# A nanobody against a bacterial EVE domain protein

Target, a bacterial EVE domain-containing protein: MFAIKAEISDPRVNAFTFTAQKTMYGGKHIAKGDTVFVFASENEGGQGLIARGIVTSVEAIAKKHGVTRQTPRVSISVRRTALAERTLGRSDLKQFTDWNDGRPGTELNFKFYRQATNKIVGISEEAAAFLSGFF

Starting nanobody: QVQLVESGGGLVQAGGSLRLSCAASGFTFSELEFYWYRQAPGKEREWVAAITARGGFARYADSVKGRFTISRDNAKNTVYLQMNSLKPEDTAVYYCNVQAWKDDELIDDYWGQGTQVTVSA

Here is the predicted structure of the unmutated complex.
Amino acid sequence: MFAIKAEISDPRVNAFTFTAQKTMYGGKHIAKGDTVFVFASENEGGQGLIARGIVTSVEAIAKKHGVTRQTPRVSISVRRTALAERTLGRSDLKQFTDWNDGRPGTELNFKFYRQATNKIVGISEEAAAFLSGFF
Amino acid sequence: QVQLVESGGGLVQAGGSLRLSCAASGFTFSELEFYWYRQAPGKEREWVAAITARGGFARYADSVKGRFTISRDNAKNTVYLQMNSLKPEDTAVYYCNVQAWKDDELIDDYWGQGTQVTVSA
């Protein structure tokens, strides 16, 4: 399963479009039909976890000519399948700093809040189960 | 001085098994992402499997799901591809790819030399 943290203008829309998103932690392999958890970036006025959805389209962004090291980027469309019923964001997750403890909160803090860049990431089964408890 | 050493390829009968290894050395970071790709004669290189250092993420191409298992020994920076129920269409050169990350920036993208897997009918 996957997660995205991105700028969200309207957290209650039924469909999201995310253009040219940075991918990390296996996120470049996101595909149509995958489940994705949506975090609204706090740096752009969001409150963290807002939705769960299904990827309806993926387009890989062509690498720039002449640049040898480029972070992979994709554009995705997401149909929302649920709204989060409980809050989970930066303030809840930043306290998980024992990087080798194997906990879902630590994984999410590491991937989304240790470096605050917006991105698509792959997540463990344990993190997906943890996030599912918020819906 | 980065090195990727692939091993474990060979000739096997259909229905057989092989285990590929990819050992990475010369990296100073634990934020490595490992990928297996394969290329059959006359075809484009295709992705097979991925595993990340943190967060326990592993993913497979549909063509190998349920037959192949990727695993990692973090202490050795070594990744394995266990290939079961092999088919003639799995015949290809298998490549290890490592992406190295620092502070959310891709700093290197390394490829191994490849190891031949041949599955006979």

Numbering runs sequentially along each chain, without an antibody scheme. The nanobody's CDR1 and CDR2 face a target surface that includes F2, Y25, H29, D34 and F110. CDR3 reaches target M24 and T71, amid the basic K22, R69, R114 and K119.

All structures and effects on binding are computed estimates, untested by experiment. Each design mutates the incumbent, the best nanobody so far, and is compared with it.

## The CDR2 and CDR3 loops

The first design combines G to V at position 56 with I to W at position 107, and ranks far worse. Originally, G56 grazes target S124 and the backbone of I107 hydrogen-bonds to target R69. Added bulk may crowd either spot, but no reliable pose emerges to show which.

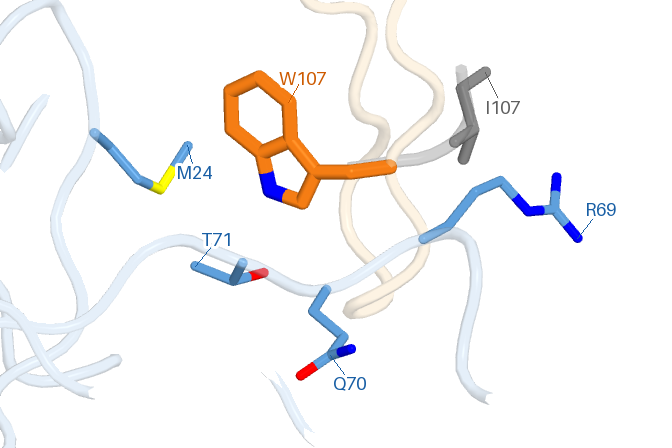
I to W at position 107 on the incumbent's pose near target R69 and Q70, with the old side chain gray, the new orange and target residues blue. Here and below, any dashes link polar atoms that lie close in one sampled model; the description keeps to bonds found in a majority of the models.

Mutating E to S at position 33, T to P at 52, R to I at 59 and D to T at 108 is predicted to be very harmful. The incumbent's E33 and T52 pack against target Y25, R59 pairs with target D34, and D108 only brushes target R69. The complex becomes uncertain, plausibly because isoleucine cannot form a salt bridge and serine has little reach.

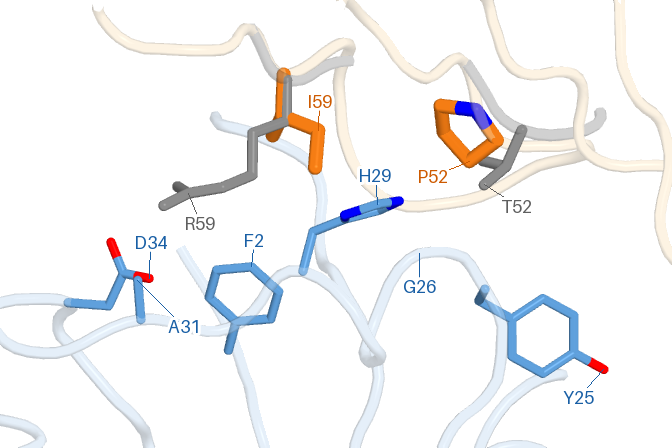
R to I at 59 and T to P at 52, overlaid near target Y25, H29 and D34.

With G to H at position 55 and Q to D at 99, the design ranks much worse. G55 has little contact, while Q99 hydrogen-bonds to target K28. An aspartate might seem a natural partner for lysine, yet no credible pose results, and the contacts leave this unexplained.

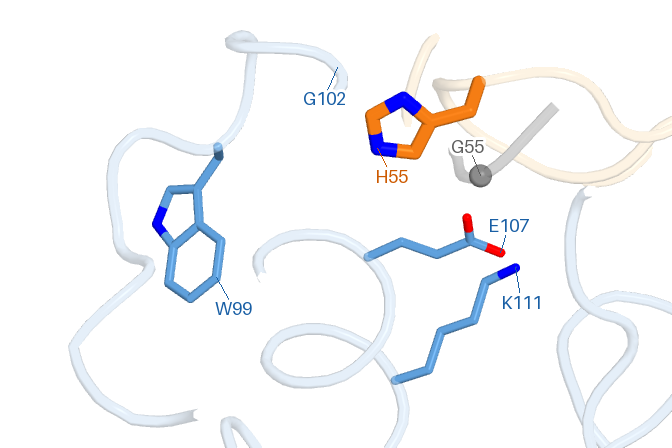
G to H at 55, overlaid near target E107 and K111.

R to N at position 54, G to H at 55, R to K at 59 and W to F at 101 together rank better, becoming the incumbent. N54 gives up the arginine's contacts with target W99 and F110, but H55 now packs against target E107 and F110 and makes a backbone hydrogen bond to target K111. K59 preserves the salt bridge to target D34, and F101 keeps target M24 and T71 while losing P72. No single mutation can take the credit, though the tolerance of H55 casts suspicion on D99 in the previous design.

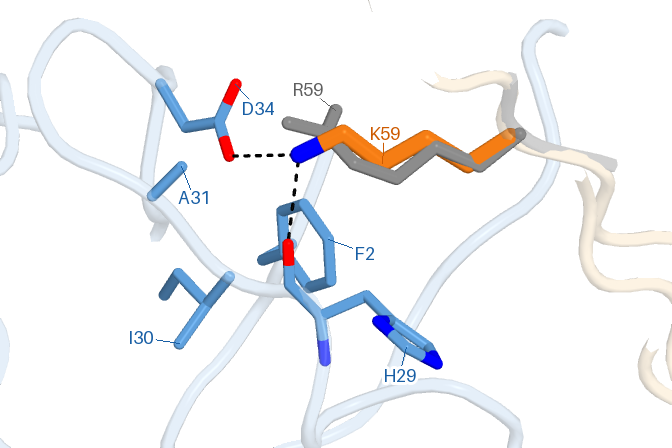
R to K at 59, beside target F2, H29 and D34.

G to P at position 56, F to M at 57, D to K at 103 and L to Y at 106 are expected to hurt badly. In the incumbent, G56 hydrogen-bonds backbone to backbone with target S124, and F57 lies against target F2, G26, G122 and I123. D103 bonds to target Q115, and L106 rests on target Q70 and T71. Proline lacks an amide hydrogen and methionine a flat ring, either of which might explain why no dependable pose is found.

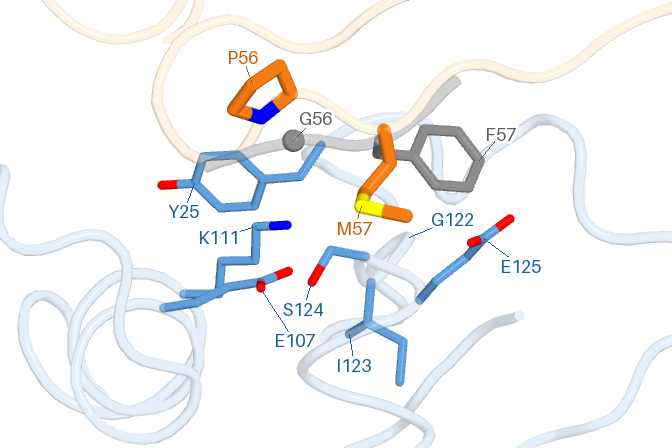
F to M at 57 and G to P at 56, overlaid near target G122, I123 and S124.

## CDR1 and the target's basic edge

The modelled interface deteriorates sharply with E to D at position 31, Y to F at 35, L to Y at 106 and D to E at 108. D31 trades packing on target F110 for a salt bridge to target R114, and F35 keeps the tyrosine's contacts. The likelier damage is in CDR3, where Y106 loses the backbone hydrogen bond to target T71 and E108 the salt bridge to target R69.

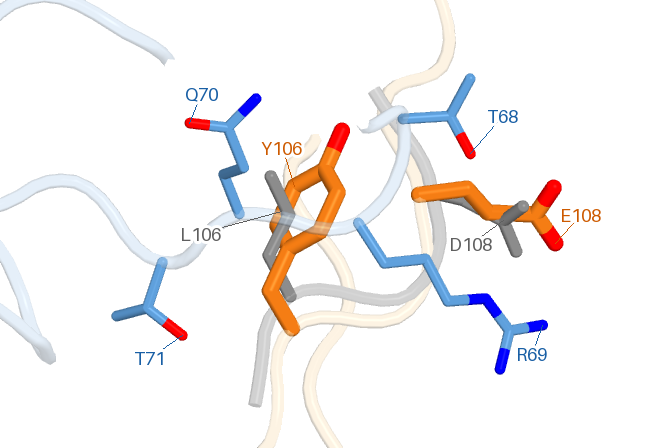
L to Y at 106 and D to E at 108, beside target R69, Q70 and T71.

Another design carries E to K at position 33, Y to V at 35, G to R at 56 and I to Y at 107, and ranks far worse, with no trustworthy pose. E33 normally hydrogen-bonds to the backbone of target Y25 and G26, and Y35 packs on target K28 and H29. Lysine cannot accept hydrogen bonds as glutamate does, a possible cause alongside the added bulk at 56 and 107.

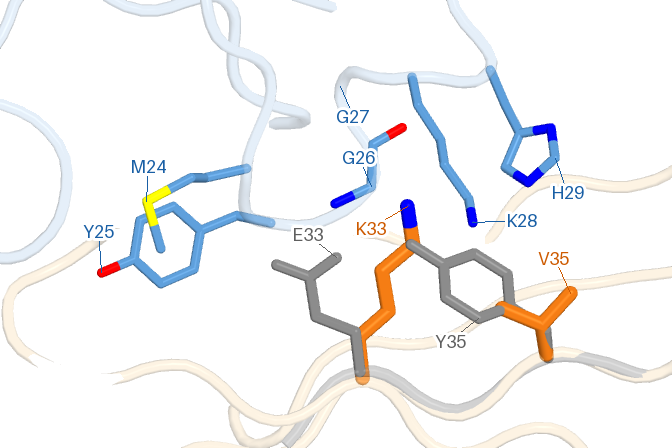
E to K at 33 and Y to V at 35, overlaid near target Y25, G26 and H29.

F to K at position 101 with E to H at 105 is computed to be strongly unfavorable. The incumbent's F101 covers target M24 and T71, and E105 pairs with target K22. Charging a nonpolar contact while removing an acid could explain the loss of a well-defined complex.

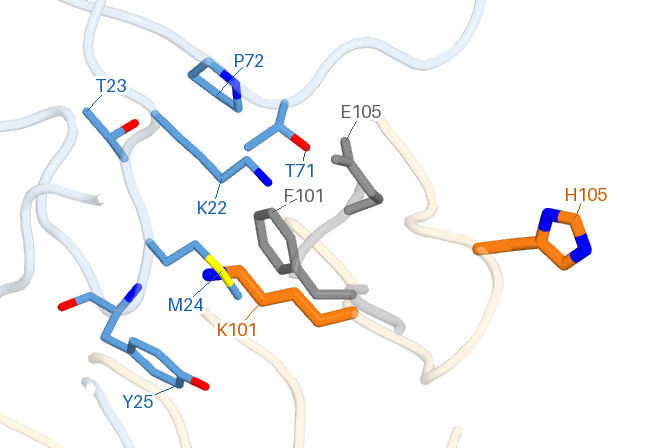
F to K at 101 and E to H at 105, overlaid near target K22, M24 and T71.

H to R at position 55 with I to V at 107 is predicted to be harmless, but ranks about level and is not kept. R55 loses target F110 and K111, retains target E107 and gains a hydrogen bond to the backbone of target G102. V107 keeps its bond to target R69, as suits a contact made through the backbone.

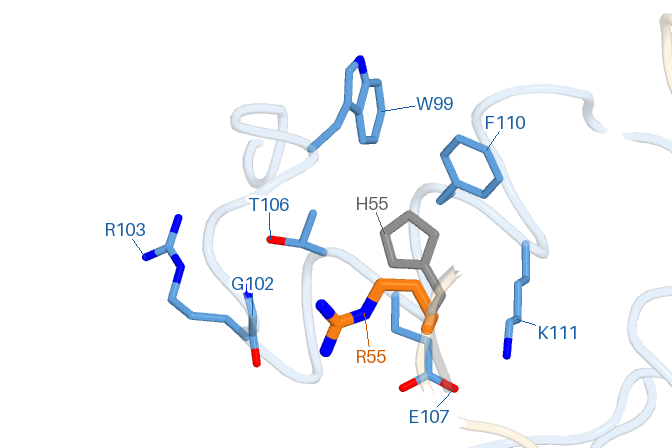
H to R at 55, beside target G102, E107 and F110.

Pairing D to K at position 104 with I to W at 107 ranks much worse and leaves the pose unresolved. D104 hydrogen-bonds to target K22 and T117 and forms a salt bridge with target K119, so lysine there probably meets repulsion. Tryptophan at 107, also present in the first design, may contribute.

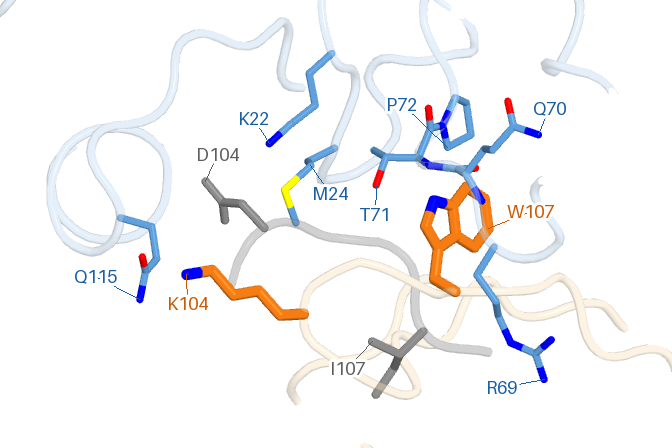
D to K at 104 and I to W at 107, overlaid near target K22, R69 and Q115.

L to G at position 106 and D to K at 108 are expected to hurt severely. Glycine removes the side chain resting on target Q70 and T71, and lysine puts a like charge where D108 pairs with target R69. Either could account for the lack of a convincing pose.

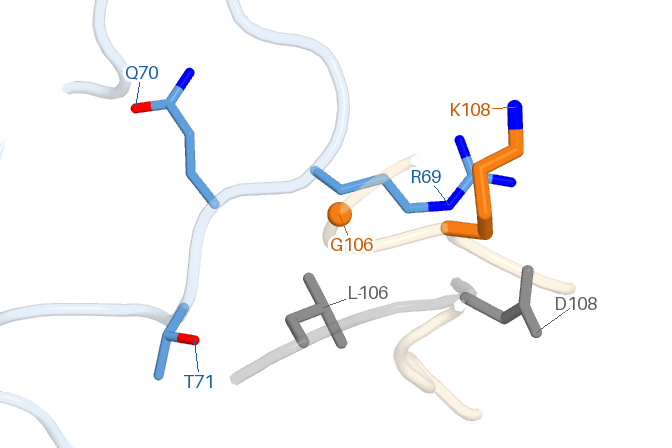
L to G at 106 and D to K at 108, overlaid near target R69, Q70 and T71.

## Around target M24, Y25 and H29

Y to L at position 35, T to G at 52, K to L at 59 and D to T at 104 rank far worse together. The mutations alter the packing on target H29 and Y25 and remove the charges that pair with target D34 and K119. With no reliable complex, their effects cannot be separated.

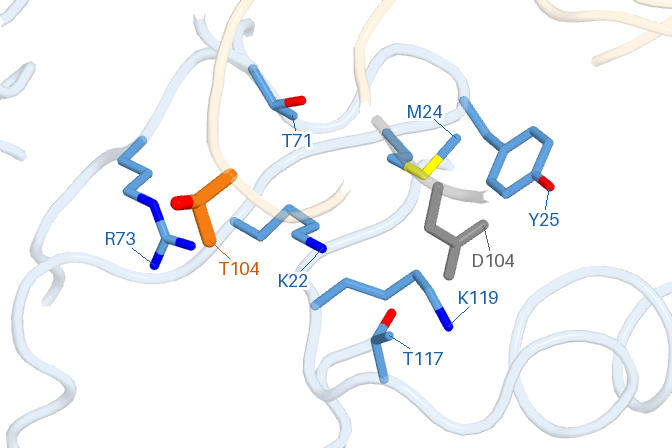
D to T at 104, overlaid near target K22, T117 and K119.

K to Y at position 59 with L to I at 106 is predicted to be very harmful, and the pose is again uncertain. Like isoleucine and leucine at 59, tyrosine lacks the positive charge that meets target D34, suggesting this charge matters. Branching at 106 could also disturb the fit against target T71.

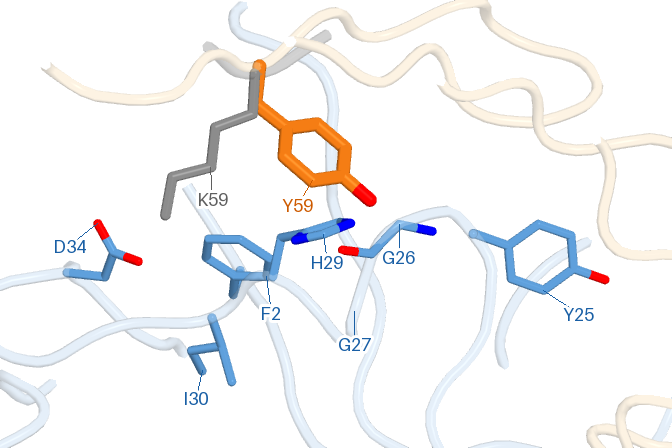
K to Y at 59, overlaid near target F2, H29 and D34.

The combination of E to R at position 31, N to R at 97, F to I at 101 and I to V at 107 is computed to be highly unfavorable, giving no dependable pose. E31 packs on target F110 near R114, and N97 grazes target K28, so both arginines may face repulsion. I101 removes the ring from target M24, whereas V107 has already been tolerated.

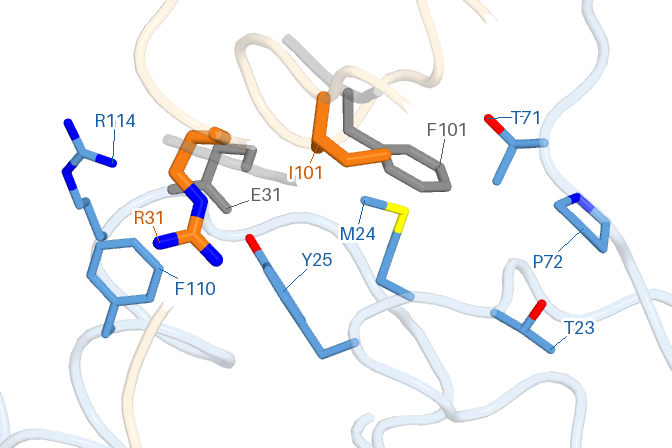
E to R at 31 and F to I at 101, near target M24, F110 and R114.

With E to D at position 31 and Y to I at 35, the modelled interface improves, and this design becomes the incumbent. D31 keeps target F110 and adds target Y25 and a salt bridge to R114. I35 leaves target K28 but holds H29, which now also meets the binder's E33 and A50, although E33 loses target Y25. The smaller side chain at 35 may let this region settle differently, but neither mutation is tested alone.

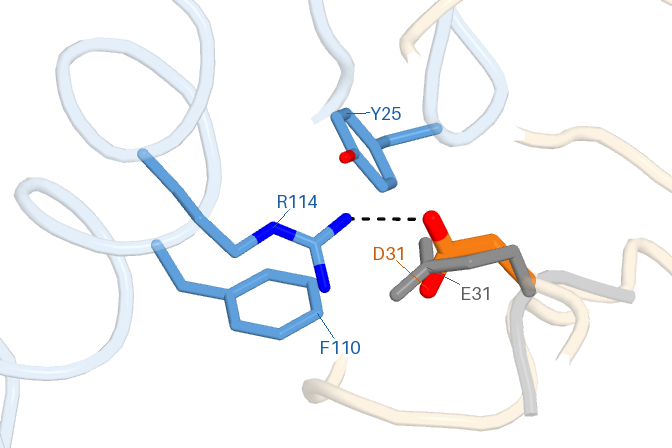
E to D at 31, beside target Y25, F110 and R114.

I to Y at position 35, H to R at 55, K to R at 59 and F to W at 101 rank far worse. W101 regains target T71 and P72, and Y35 regains target K28, but the binder's E33 and A50 lose target H29. R55 touches only target E107, where histidine also covers T106, F110 and K111. These losses plausibly outweigh the restored contacts.

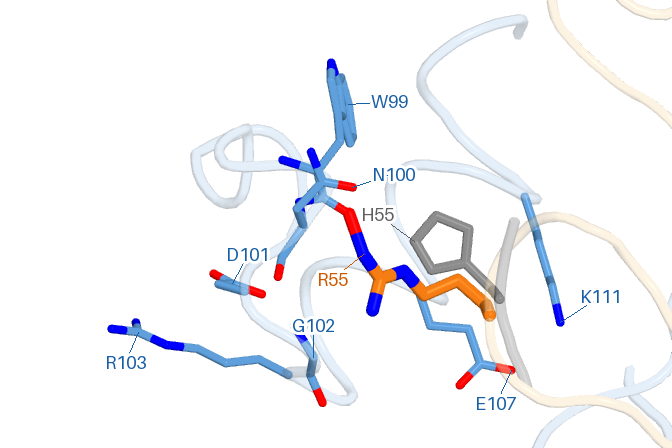
H to R at 55, beside target G102, E107 and K111.

## The interface as a whole

The best design ranks far better than the start, with a moderately confident predicted interface. It carries D31, I35, N54, H55, K59 and F101.

Final nanobody: QVQLVESGGGLVQAGGSLRLSCAASGFTFSDLEFIWYRQAPGKEREWVAAITANHGFAKYADSVKGRFTISRDNAKNTVYLQMNSLKPEDTAVYYCNVQAFKDDELIDDYWGQGTQVTVSA

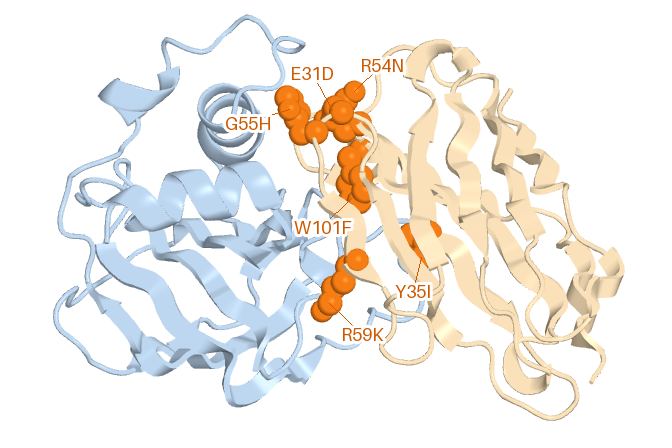
The final complex, with the target pale blue, the binder pale orange and side chains that differ from the start as orange spheres.

The predictions favor complementary charges: acids at binder positions 31, 104, 105 and 108 facing target R114, K119, K22 and R69, and a base at 59 facing target D34. They favor E33 and I35 around target H29, Q99 at target K28, and H55 against the target's T106 to K111 stretch. Packing comes from the binder's F57 on target F2 and I123, F101 on target M24, and L106 on target Q70 and T71.

They argue against reversing those charges, neutralizing 59, replacing G56, losing the ring at 101 or putting large aromatics at 106 or 107. Because the mutations always come in groups, each preference remains an inference.